# Exploring substitutions in a nanobody against a nucleotidyltransferase domain protein

The target is a polymerase beta nucleotidyltransferase domain-containing protein from Burkholderiales. The site lies mostly on helices and a neighboring strand, where aromatic side chains mix with charged ones.

Target sequence: MRKTSGVADVLTTALTPLEKQIAVAFIFGSVAQGRESATSDIDVMLIGSLGFDDAVRHLWPLQPSLSREINPQVFSCEQFAARVDEPFFRDVLGKPKLFLIGGNDELAELVGGEP

The binder is a 126-residue nanobody with three binding loops, CDR1 to CDR3, numbered sequentially rather than by an antibody scheme.

Starting sequence: QVQLVESGGGLVQPGGSLRLSCAASGFEFEGLEPYLMGWFRQAPGQGLEAVAAIFVDTGRTYYADSVKGRFTISRDNSKNTLYLQMNSLRAEDTAVYYCAAYVRYRGSGPRFSTYWGQGTLVTVSS

The two are predicted to dock like this:
């Protein structure tokens, strides 16, 4: 609990320069599910107009202080919405998430948007 | 095997300059491609701090606010060598400087790993 809350706070702060380009951001995977080991990667979903380079630029510097690899997944809102029925995305959507920017309402709006 | 080997550290007076080098090897034999390379530093009693980074493909660079205008990161693709030119050095720049590379397996999913060098000591003192 403290570990995951502290990680989320660190990531949220680092993403502040990008927040106008991010519609929704959240941690998923083992960290979000509370199944993490000390060496578990931090999987981060970032949905918006940002680029992958921008995400890496702001997140990679955090790895030493977190003692973890950070693995960002970056999609536009349109890309994410188009892929929500794929097995990976359905799995992510069906499991616990630690929101960094936005929340369940914002994510539901992306998923519930009709093609 | 991936290796990152730093050199060029040493003792220098305030206001002086040093150039750090990082020789990188082994990515091709391991099926890896570097995406981002950079320099981190650790001052005595402190955690690691990012100093500068360069994207391999585009050459785009980023710097910590504390070093902007004084430090320049660059990369020589032909020698697979990363550099950090440090000018106008200050006592607070005293640290062990580490080269790091953010790499992925060529052709596989987007999972990245970070490789680290052993570090080179820079001491700024009169």
């Amino acid at each position: 609990m403290r570990k995951t809350s502290g990680v989320a706070d660190v990531l949220t702060t680092a993403l502040t320069p990008l927040e106008k380009q991010i519609a929704v951001a959240f941690i998923f995977g083992s960290v979000a599910q509370g199944r993490e080991s000390a060496t578990s990667d931090i999987d981060v979903m970032l949905i918006g107009s940002l680029g992958f380079d921008d995400a890496v630029r702001h997140l990679w510097p955090l790895q030493p202080s977190l003692s973890r690899e950070i693995n960002p997944q970056v999609f536009s809102c349109e890309q994410f919405a188009a892929r929500v029925d794929e097995p990976f995305f359905r799995d992510v959507l069906g499991k616990p998430k630690l929101f960094l920017i936005g929340g369940n309402d914002e994510l539901a709006e992306l998923v519930g948007g009709e093609p | 095997q991936v290796q990152l080997v730093e050199s060029g550290g040493g003792l220098v007076q305030p206001g002086g300059s040093l150039r750090l080098s990082c020789a990188a090897s082994g990515f091709e034999f391991e099926g890896l491609e570097p995406y981002l390379m950079g320099w981190f530093r650790q001052a005595p009693g402190q955690g690691l701090e990012a100093v500068a980074a360069i994207f391999v493909d585009t050459g785009r660079t980023y710097y910590a606010d504390s070093v902007k205008g004084r430090f320049t990161i660059s990369r020589d693709n032909s020698k697979n060598t990363l550099y950090l030119q440090m000018n106008s050095l200050r006592a607070e720049d005293t640290a062990v400087y580490y080269c790091a590379a953010y790499v992925r397996y060529r052709g596989s999913g987007p999972r990245f790993s970070t490789y680290w060098g052993q570090g080179t000591l820079v001491t700024v003192s009169s």

All structures and binding effects here come from computation, not measurement. Each trial modifies the best design so far, called the parent sequence.

## Tyrosine 35 to leucine, tyrosine 102 to phenylalanine

True or false: these substitutions boost affinity. True, predicted affinity goes up, and both enter the parent sequence.

In CDR3, Phe102 gives up a hydrogen bond to the target's Ile70 backbone but adds Phe52 and Pro72 to its packing partners, Val56 and Trp60. In CDR1, Leu35 keeps target Phe52 while losing Val56 and a hydrogen bond to Asp53. Broader nonpolar packing may outweigh the lost bonds, though neither substitution can claim the credit alone.

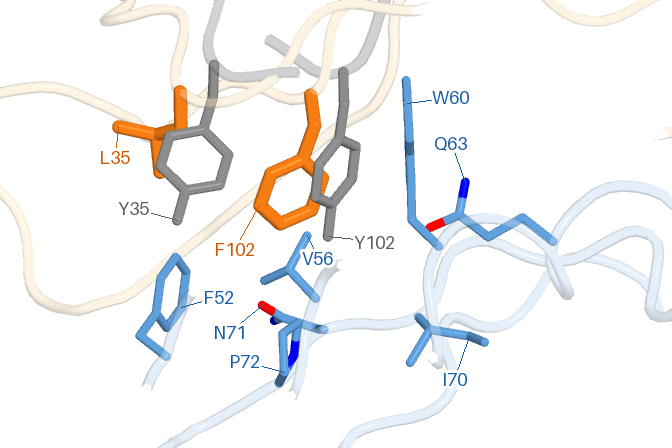
Tyrosine 35 to leucine and tyrosine 102 to phenylalanine (old gray, new orange), with target Phe52, Val56, Trp60 and Pro72 (blue). Dashes in these pictures mark polar contacts in a single prediction; only those that persist from model to model count as bonds in the text.

## Proline 110 to tyrosine

Does tyrosine here sacrifice binding strength? No, predicted strength improves, and the substitution is kept.

This CDR3 residue retains its packing and backbone hydrogen bond with target Gln73. The larger side chain also reaches target Phe88 and Phe89 and hydrogen-bonds to Arg83. An aromatic ring with a polar tip seems well suited to that mixed patch.

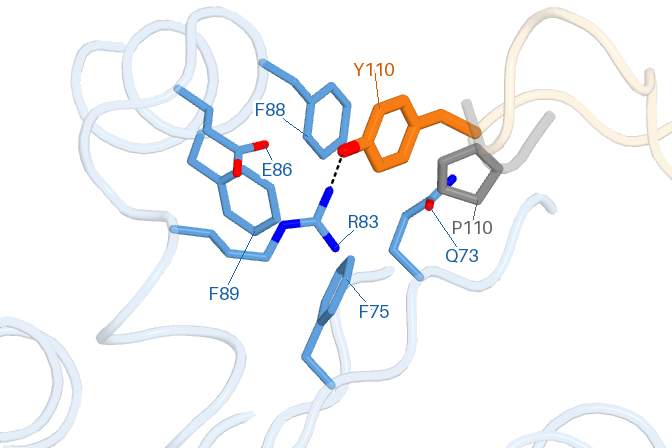
Proline 110 to tyrosine, with target Gln73, Arg83, Phe88 and Phe89.

## Tyrosine 62 to glutamine

Is glutamine here deleterious to binding? Yes, severely so in the prediction, and the parent sequence stands.

In CDR2, Gln62 still lies against target Arg57 and adds a hydrogen bond to its backbone. However, binder Arg60 now sits close to that same positive residue, and binder Trp116 loses target Pro64. Repulsion and lost packing may explain the drop.

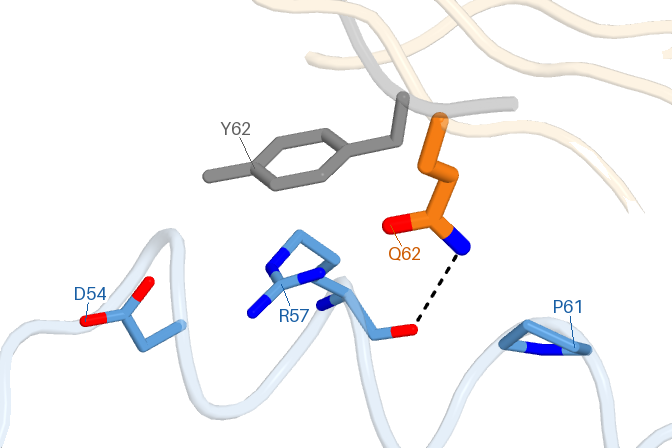
Tyrosine 62 to glutamine, with target Asp54, Arg57 and Pro61.

## Phenylalanine 102 to arginine, tyrosine 110 to leucine

Does this pair improve recognition of the target? No, modelled recognition worsens sharply, and both are dropped.

Binder Arg102 trades nonpolar packing for a salt bridge to target Glu69 and hydrogen bonds to Gln63, Ile70 and Asn71. Binder Leu110 loses target Arg83 and Phe89. The new polar bonds apparently cannot repay the combined losses.

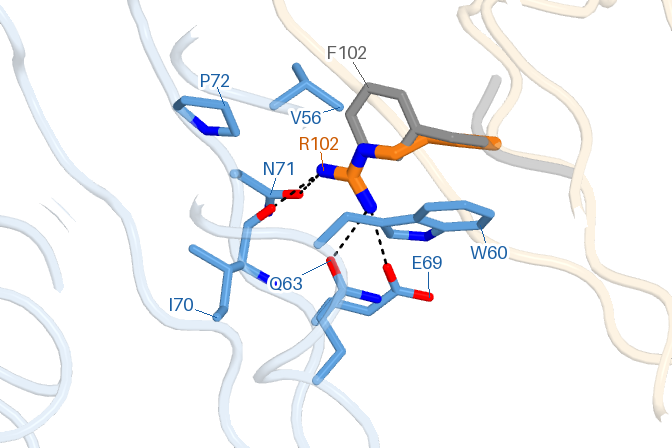
Phenylalanine 102 to arginine, with target Trp60, Gln63, Glu69 and Asn71.

## Arginine 60 to lysine, phenylalanine 112 to methionine

Imagine the parent sequence with only these changes. How would affinity compare? It is predicted to be far lower, so neither is kept.

In CDR2, Lys60 lacks arginine's salt bridge to target Asp54. In CDR3, Met112 holds target Phe52 but lets go of Asn71 and Pro72. This trial alone cannot say which loss matters.

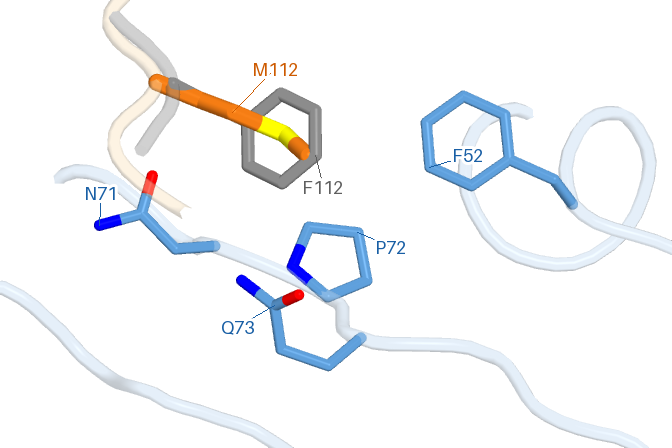
Phenylalanine 112 to methionine, with target Phe52, Asn71 and Pro72.

## Phenylalanine 112 to histidine

True or false: histidine here boosts affinity. False; computed affinity falls steeply, and phenylalanine stays.

Phenylalanine rests against target Phe52, Asn71 and Pro72, which histidine only grazes. A smaller, more polar ring probably fills this space poorly.

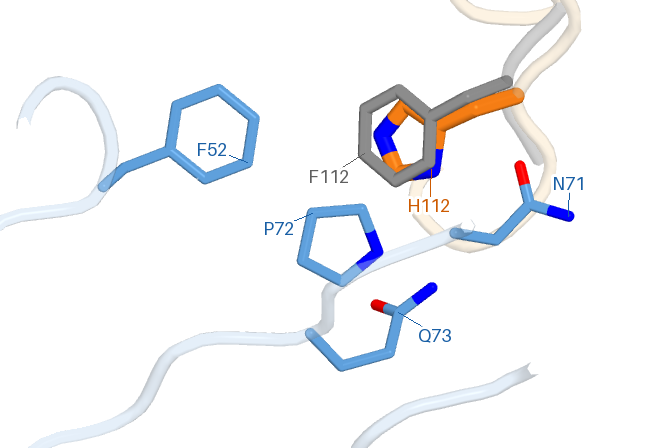
Phenylalanine 112 to histidine, with target Phe52, Asn71 and Pro72.

## Phenylalanine 102 to tyrosine, tyrosine 110 to proline

Does restoring these starting residues sacrifice binding strength? Yes, much of the predicted strength goes, and the parent sequence stands.

Binder Tyr102 regains its hydrogen bond to target Ile70 but loses Phe52 and Pro72, while binder Pro110 keeps only its packing with target Gln73. Both changes shrink the nonpolar contact, a plausible cause.

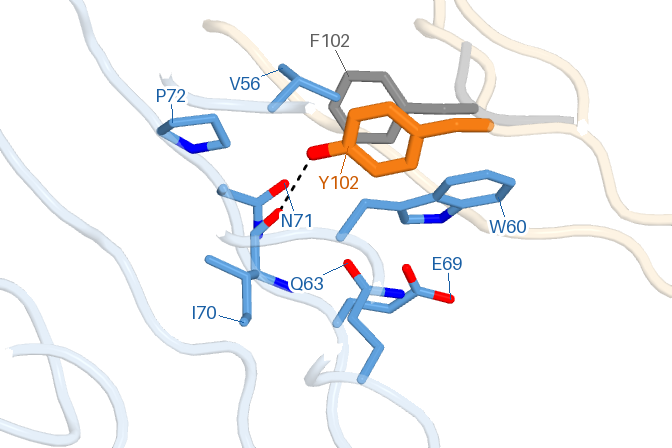
Phenylalanine 102 to tyrosine, with target Val56, Trp60 and Ile70.

## Phenylalanine 55 to leucine, tyrosine 110 to leucine

Are these leucines deleterious? Yes, predicted binding is far weaker, and both are discarded.

In the parent sequence, Phe55 of CDR2 lies against target Asp53 and Val56, and binder Tyr110 reaches the patch around target Phe88. The variant cannot be placed reliably on the target, so its contacts offer no explanation.

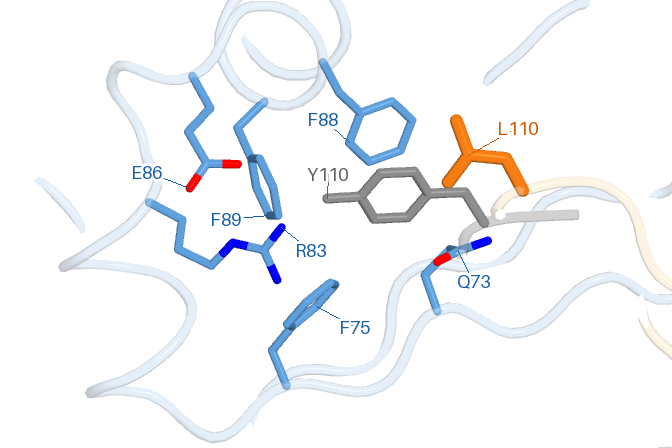
Tyrosine 110 to leucine, with target Arg83, Phe88 and Phe89.

## Phenylalanine 102 to valine

Does valine here improve recognition? No, predicted recognition is much worse, and phenylalanine remains.

No dependable structure of the complex emerges. Valine is nonpolar but presumably too short to span target Phe52, Val56, Trp60 and Pro72 as the ring does.

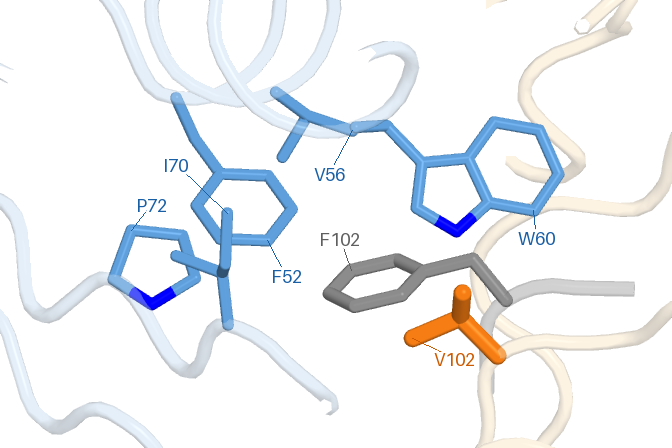
Phenylalanine 102 to valine, with target Phe52, Val56, Trp60 and Pro72.

## Leucine 36 to lysine, glycine 38 to leucine

Suppose only these CDR1 residues change. How would affinity compare? Expected affinity is far lower, and the pair is dropped.

In the parent sequence, Leu36 presses on target Trp60, which binder Gly38 just brushes. Added charge or bulk may be unwelcome beside that ring, but the variant's placement is too uncertain to tell.

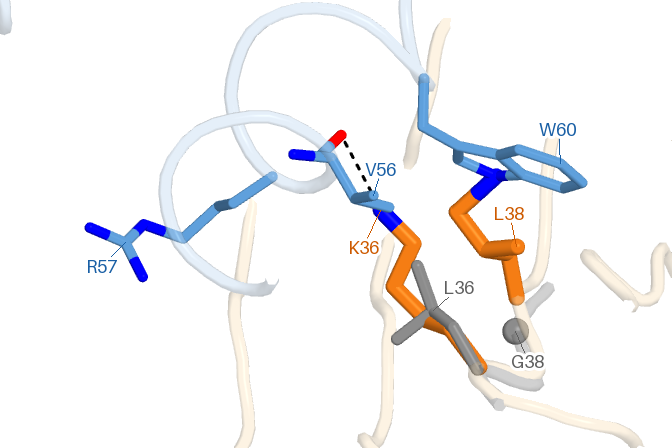
Leucine 36 to lysine and glycine 38 to leucine, with target Trp60.

## Leucine 36 to phenylalanine, threonine 114 to leucine

True or false: this pair raises affinity. False; predicted affinity drops sharply, and neither is adopted.

Both original residues touch target Trp60. Thr114, in CDR3, also hydrogen-bonds to target Trp60 and Gln63, which leucine's side chain cannot do. That loss or crowding could be responsible, though there is no trustworthy bound structure to check.

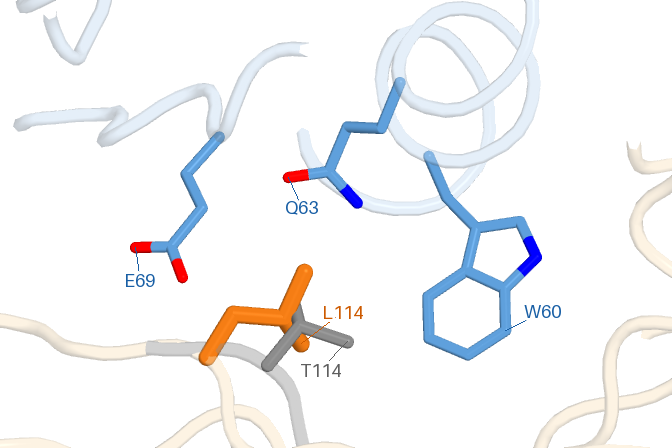
Threonine 114 to leucine, with target Trp60, Gln63 and Glu69.

## Tyrosine 62 to tryptophan, tyrosine 110 to methionine

Do these substitutions sacrifice binding strength? No, predicted strength is roughly preserved, but without a gain the parent sequence stays.

Binder Trp62 lies against target Arg57 as tyrosine does. Binder Met110 keeps target Gln73, Phe88 and Phe89 but loses the hydrogen bond to Arg83. That bond may be dispensable, unless the tryptophan compensates.

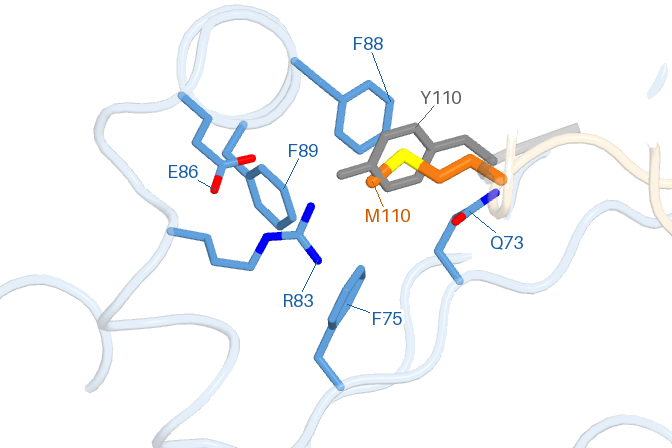
Tyrosine 110 to methionine, with target Arg83, Phe88 and Phe89.

## Leucine 36 to isoleucine, phenylalanine 55 to glycine

Is this pair deleterious? Yes, modelled binding suffers badly, and both are set aside.

Binder Ile36 leaves target Trp60 for Asp53 and Val56, which binder position 55 all but abandons once its ring is gone. The rearranged packing seems a poor replacement, though either substitution could be responsible.

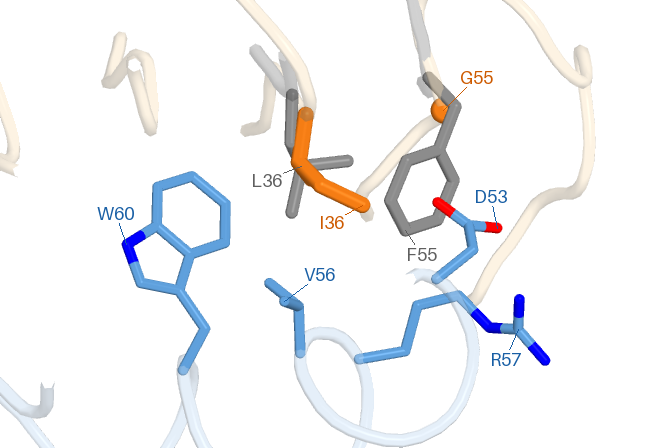
Leucine 36 to isoleucine and phenylalanine 55 to glycine, with target Asp53, Val56 and Trp60.

## Arginine 60 to lysine

Does this substitution alone improve recognition? No; predicted recognition is about the same, and arginine stays.

The salt bridge to target Asp54 disappears at little apparent cost. This points to phenylalanine 112 to methionine as the likely cause of the earlier drop, when the two came together.

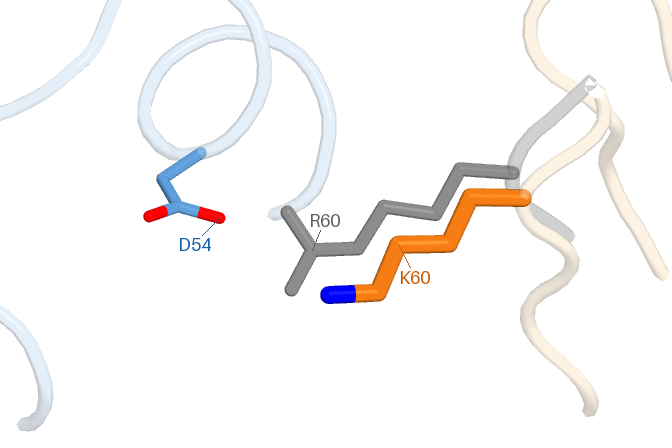
Arginine 60 to lysine, with target Asp54.

## Phenylalanine 55 to serine

Imagine serine here as the only change. How would affinity compare? Computed affinity is far lower, so phenylalanine is retained.

Serine scarcely reaches target Asp53 and loses Val56, while the binder's framework Phe40 loses target Pro64. Other binder residues gain contact with Asp53, but apparently cannot replace a broad ring against this helix.

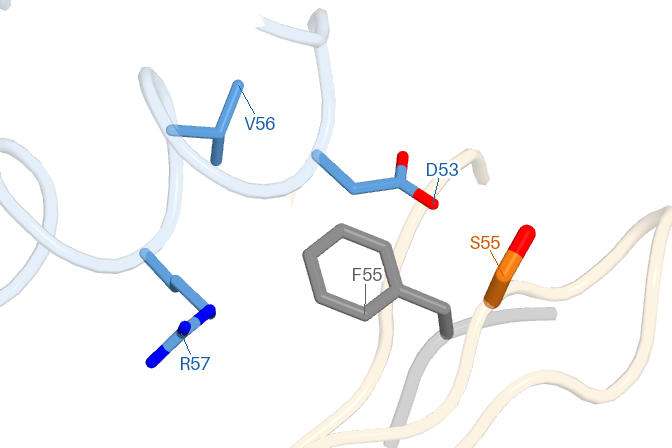
Phenylalanine 55 to serine, with target Asp53, Val56 and Arg57.

## Alanine 101 to isoleucine, threonine 114 to lysine

True or false: these CDR3 substitutions boost affinity. False; predicted affinity falls a long way, and both are dropped.

Binder Lys114 swaps threonine's hold on target Trp60 and Gln63 for salt bridges to Asp41 and Glu69 and a hydrogen bond to Asn71. Binder Ile101 loses alanine's faint touch on target Trp60. The nanobody shifts, and its framework Phe40 and Leu48 lose target Pro64, so the salt bridges may come at the expense of overall fit.

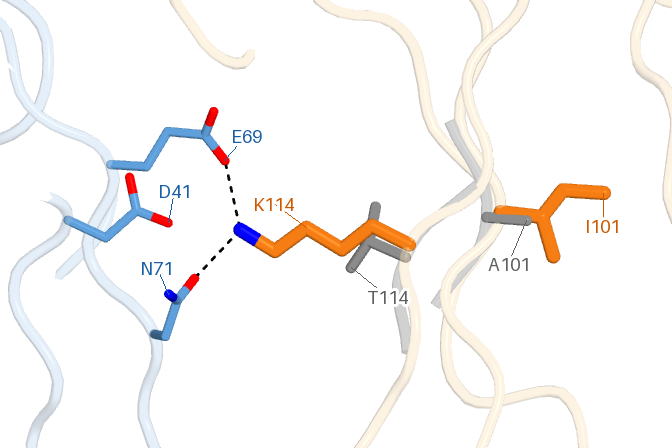
Alanine 101 to isoleucine and threonine 114 to lysine, with target Asp41, Glu69 and Asn71 and the old binder overlaid on the new pose.

## Glycine 38 to phenylalanine, phenylalanine 55 to lysine

Does this pair sacrifice binding strength? Yes, the predicted loss is large, and neither is kept.

The variant has no reliable bound arrangement. A ring at binder position 38 might crowd target Trp60, while lysine removes the ring that covers target Asp53 and Val56.

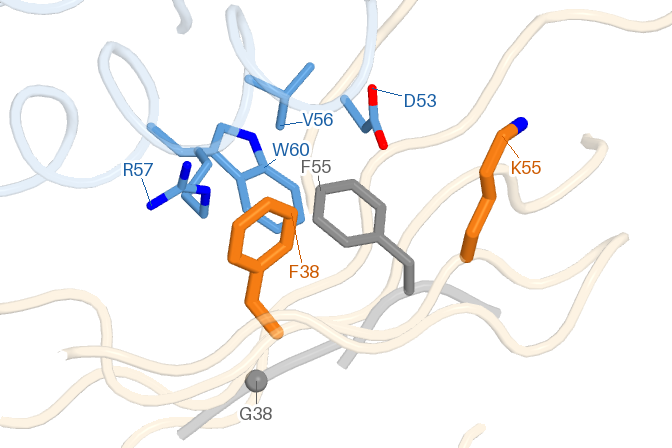
Glycine 38 to phenylalanine and phenylalanine 55 to lysine, with target Asp53, Val56 and Trp60.

## Glycine 107 to serine, serine 108 to tyrosine

Are these substitutions deleterious? No; they are predicted to be advantageous, and both are carried forward.

Neither CDR3 position touches the target consistently, before or after, so contacts do not explain the gain. An effect on loop shape is one possibility.

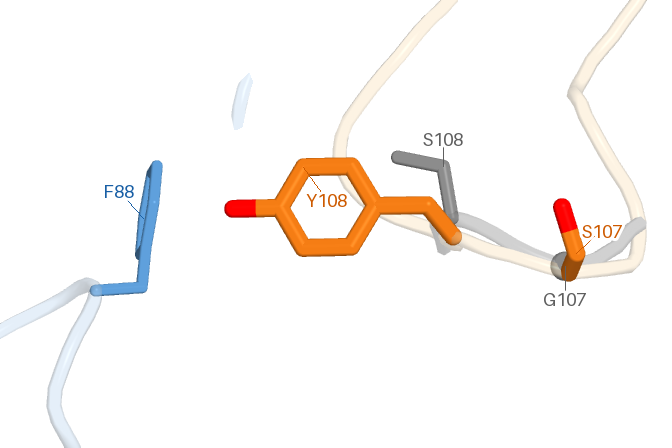
Glycine 107 to serine and serine 108 to tyrosine, with target Phe88.

## What this target wants from a binder

The best design carries Leu35, Phe102, Ser107, Tyr108 and Tyr110. It is predicted to bind far better than the start, with a confidently modelled interface.

Final sequence: QVQLVESGGGLVQPGGSLRLSCAASGFEFEGLEPLLMGWFRQAPGQGLEAVAAIFVDTGRTYYADSVKGRFTISRDNSKNTLYLQMNSLRAEDTAVYYCAAFVRYRSYGYRFSTYWGQGTLVTVSS

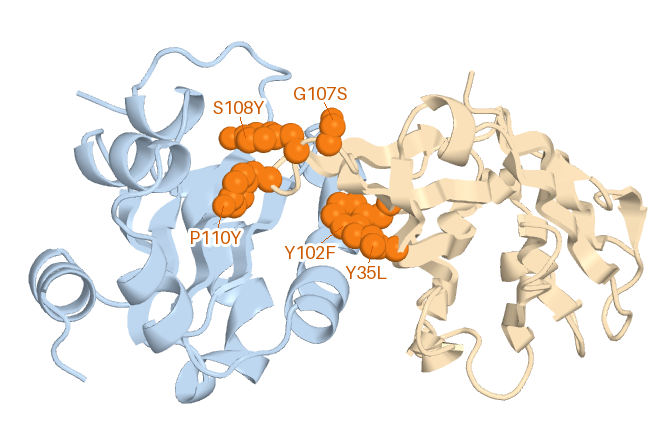
The final complex, with the target pale blue, the binder pale orange and the substituted side chains as orange spheres.

The predictions favor broad nonpolar packing around target Phe52, Val56, Trp60 and Pro72. Phenylalanine suits binder positions 55, 102 and 112, where serine, valine and histidine, respectively, are each very costly alone. Binder position 62 appears to prefer an aromatic ring against target Arg57, and position 110 a side chain that reaches target Phe88 and Phe89.

They also favor keeping binder Leu36, tiny Gly38 and hydrogen-bonding Thr114 around target Trp60, with framework packing on target Pro61 and Pro64, although no trial isolates these. The salt bridge from binder Arg60 looks optional. The changes to avoid are shrinking the central rings and trading their packing for polar bonds.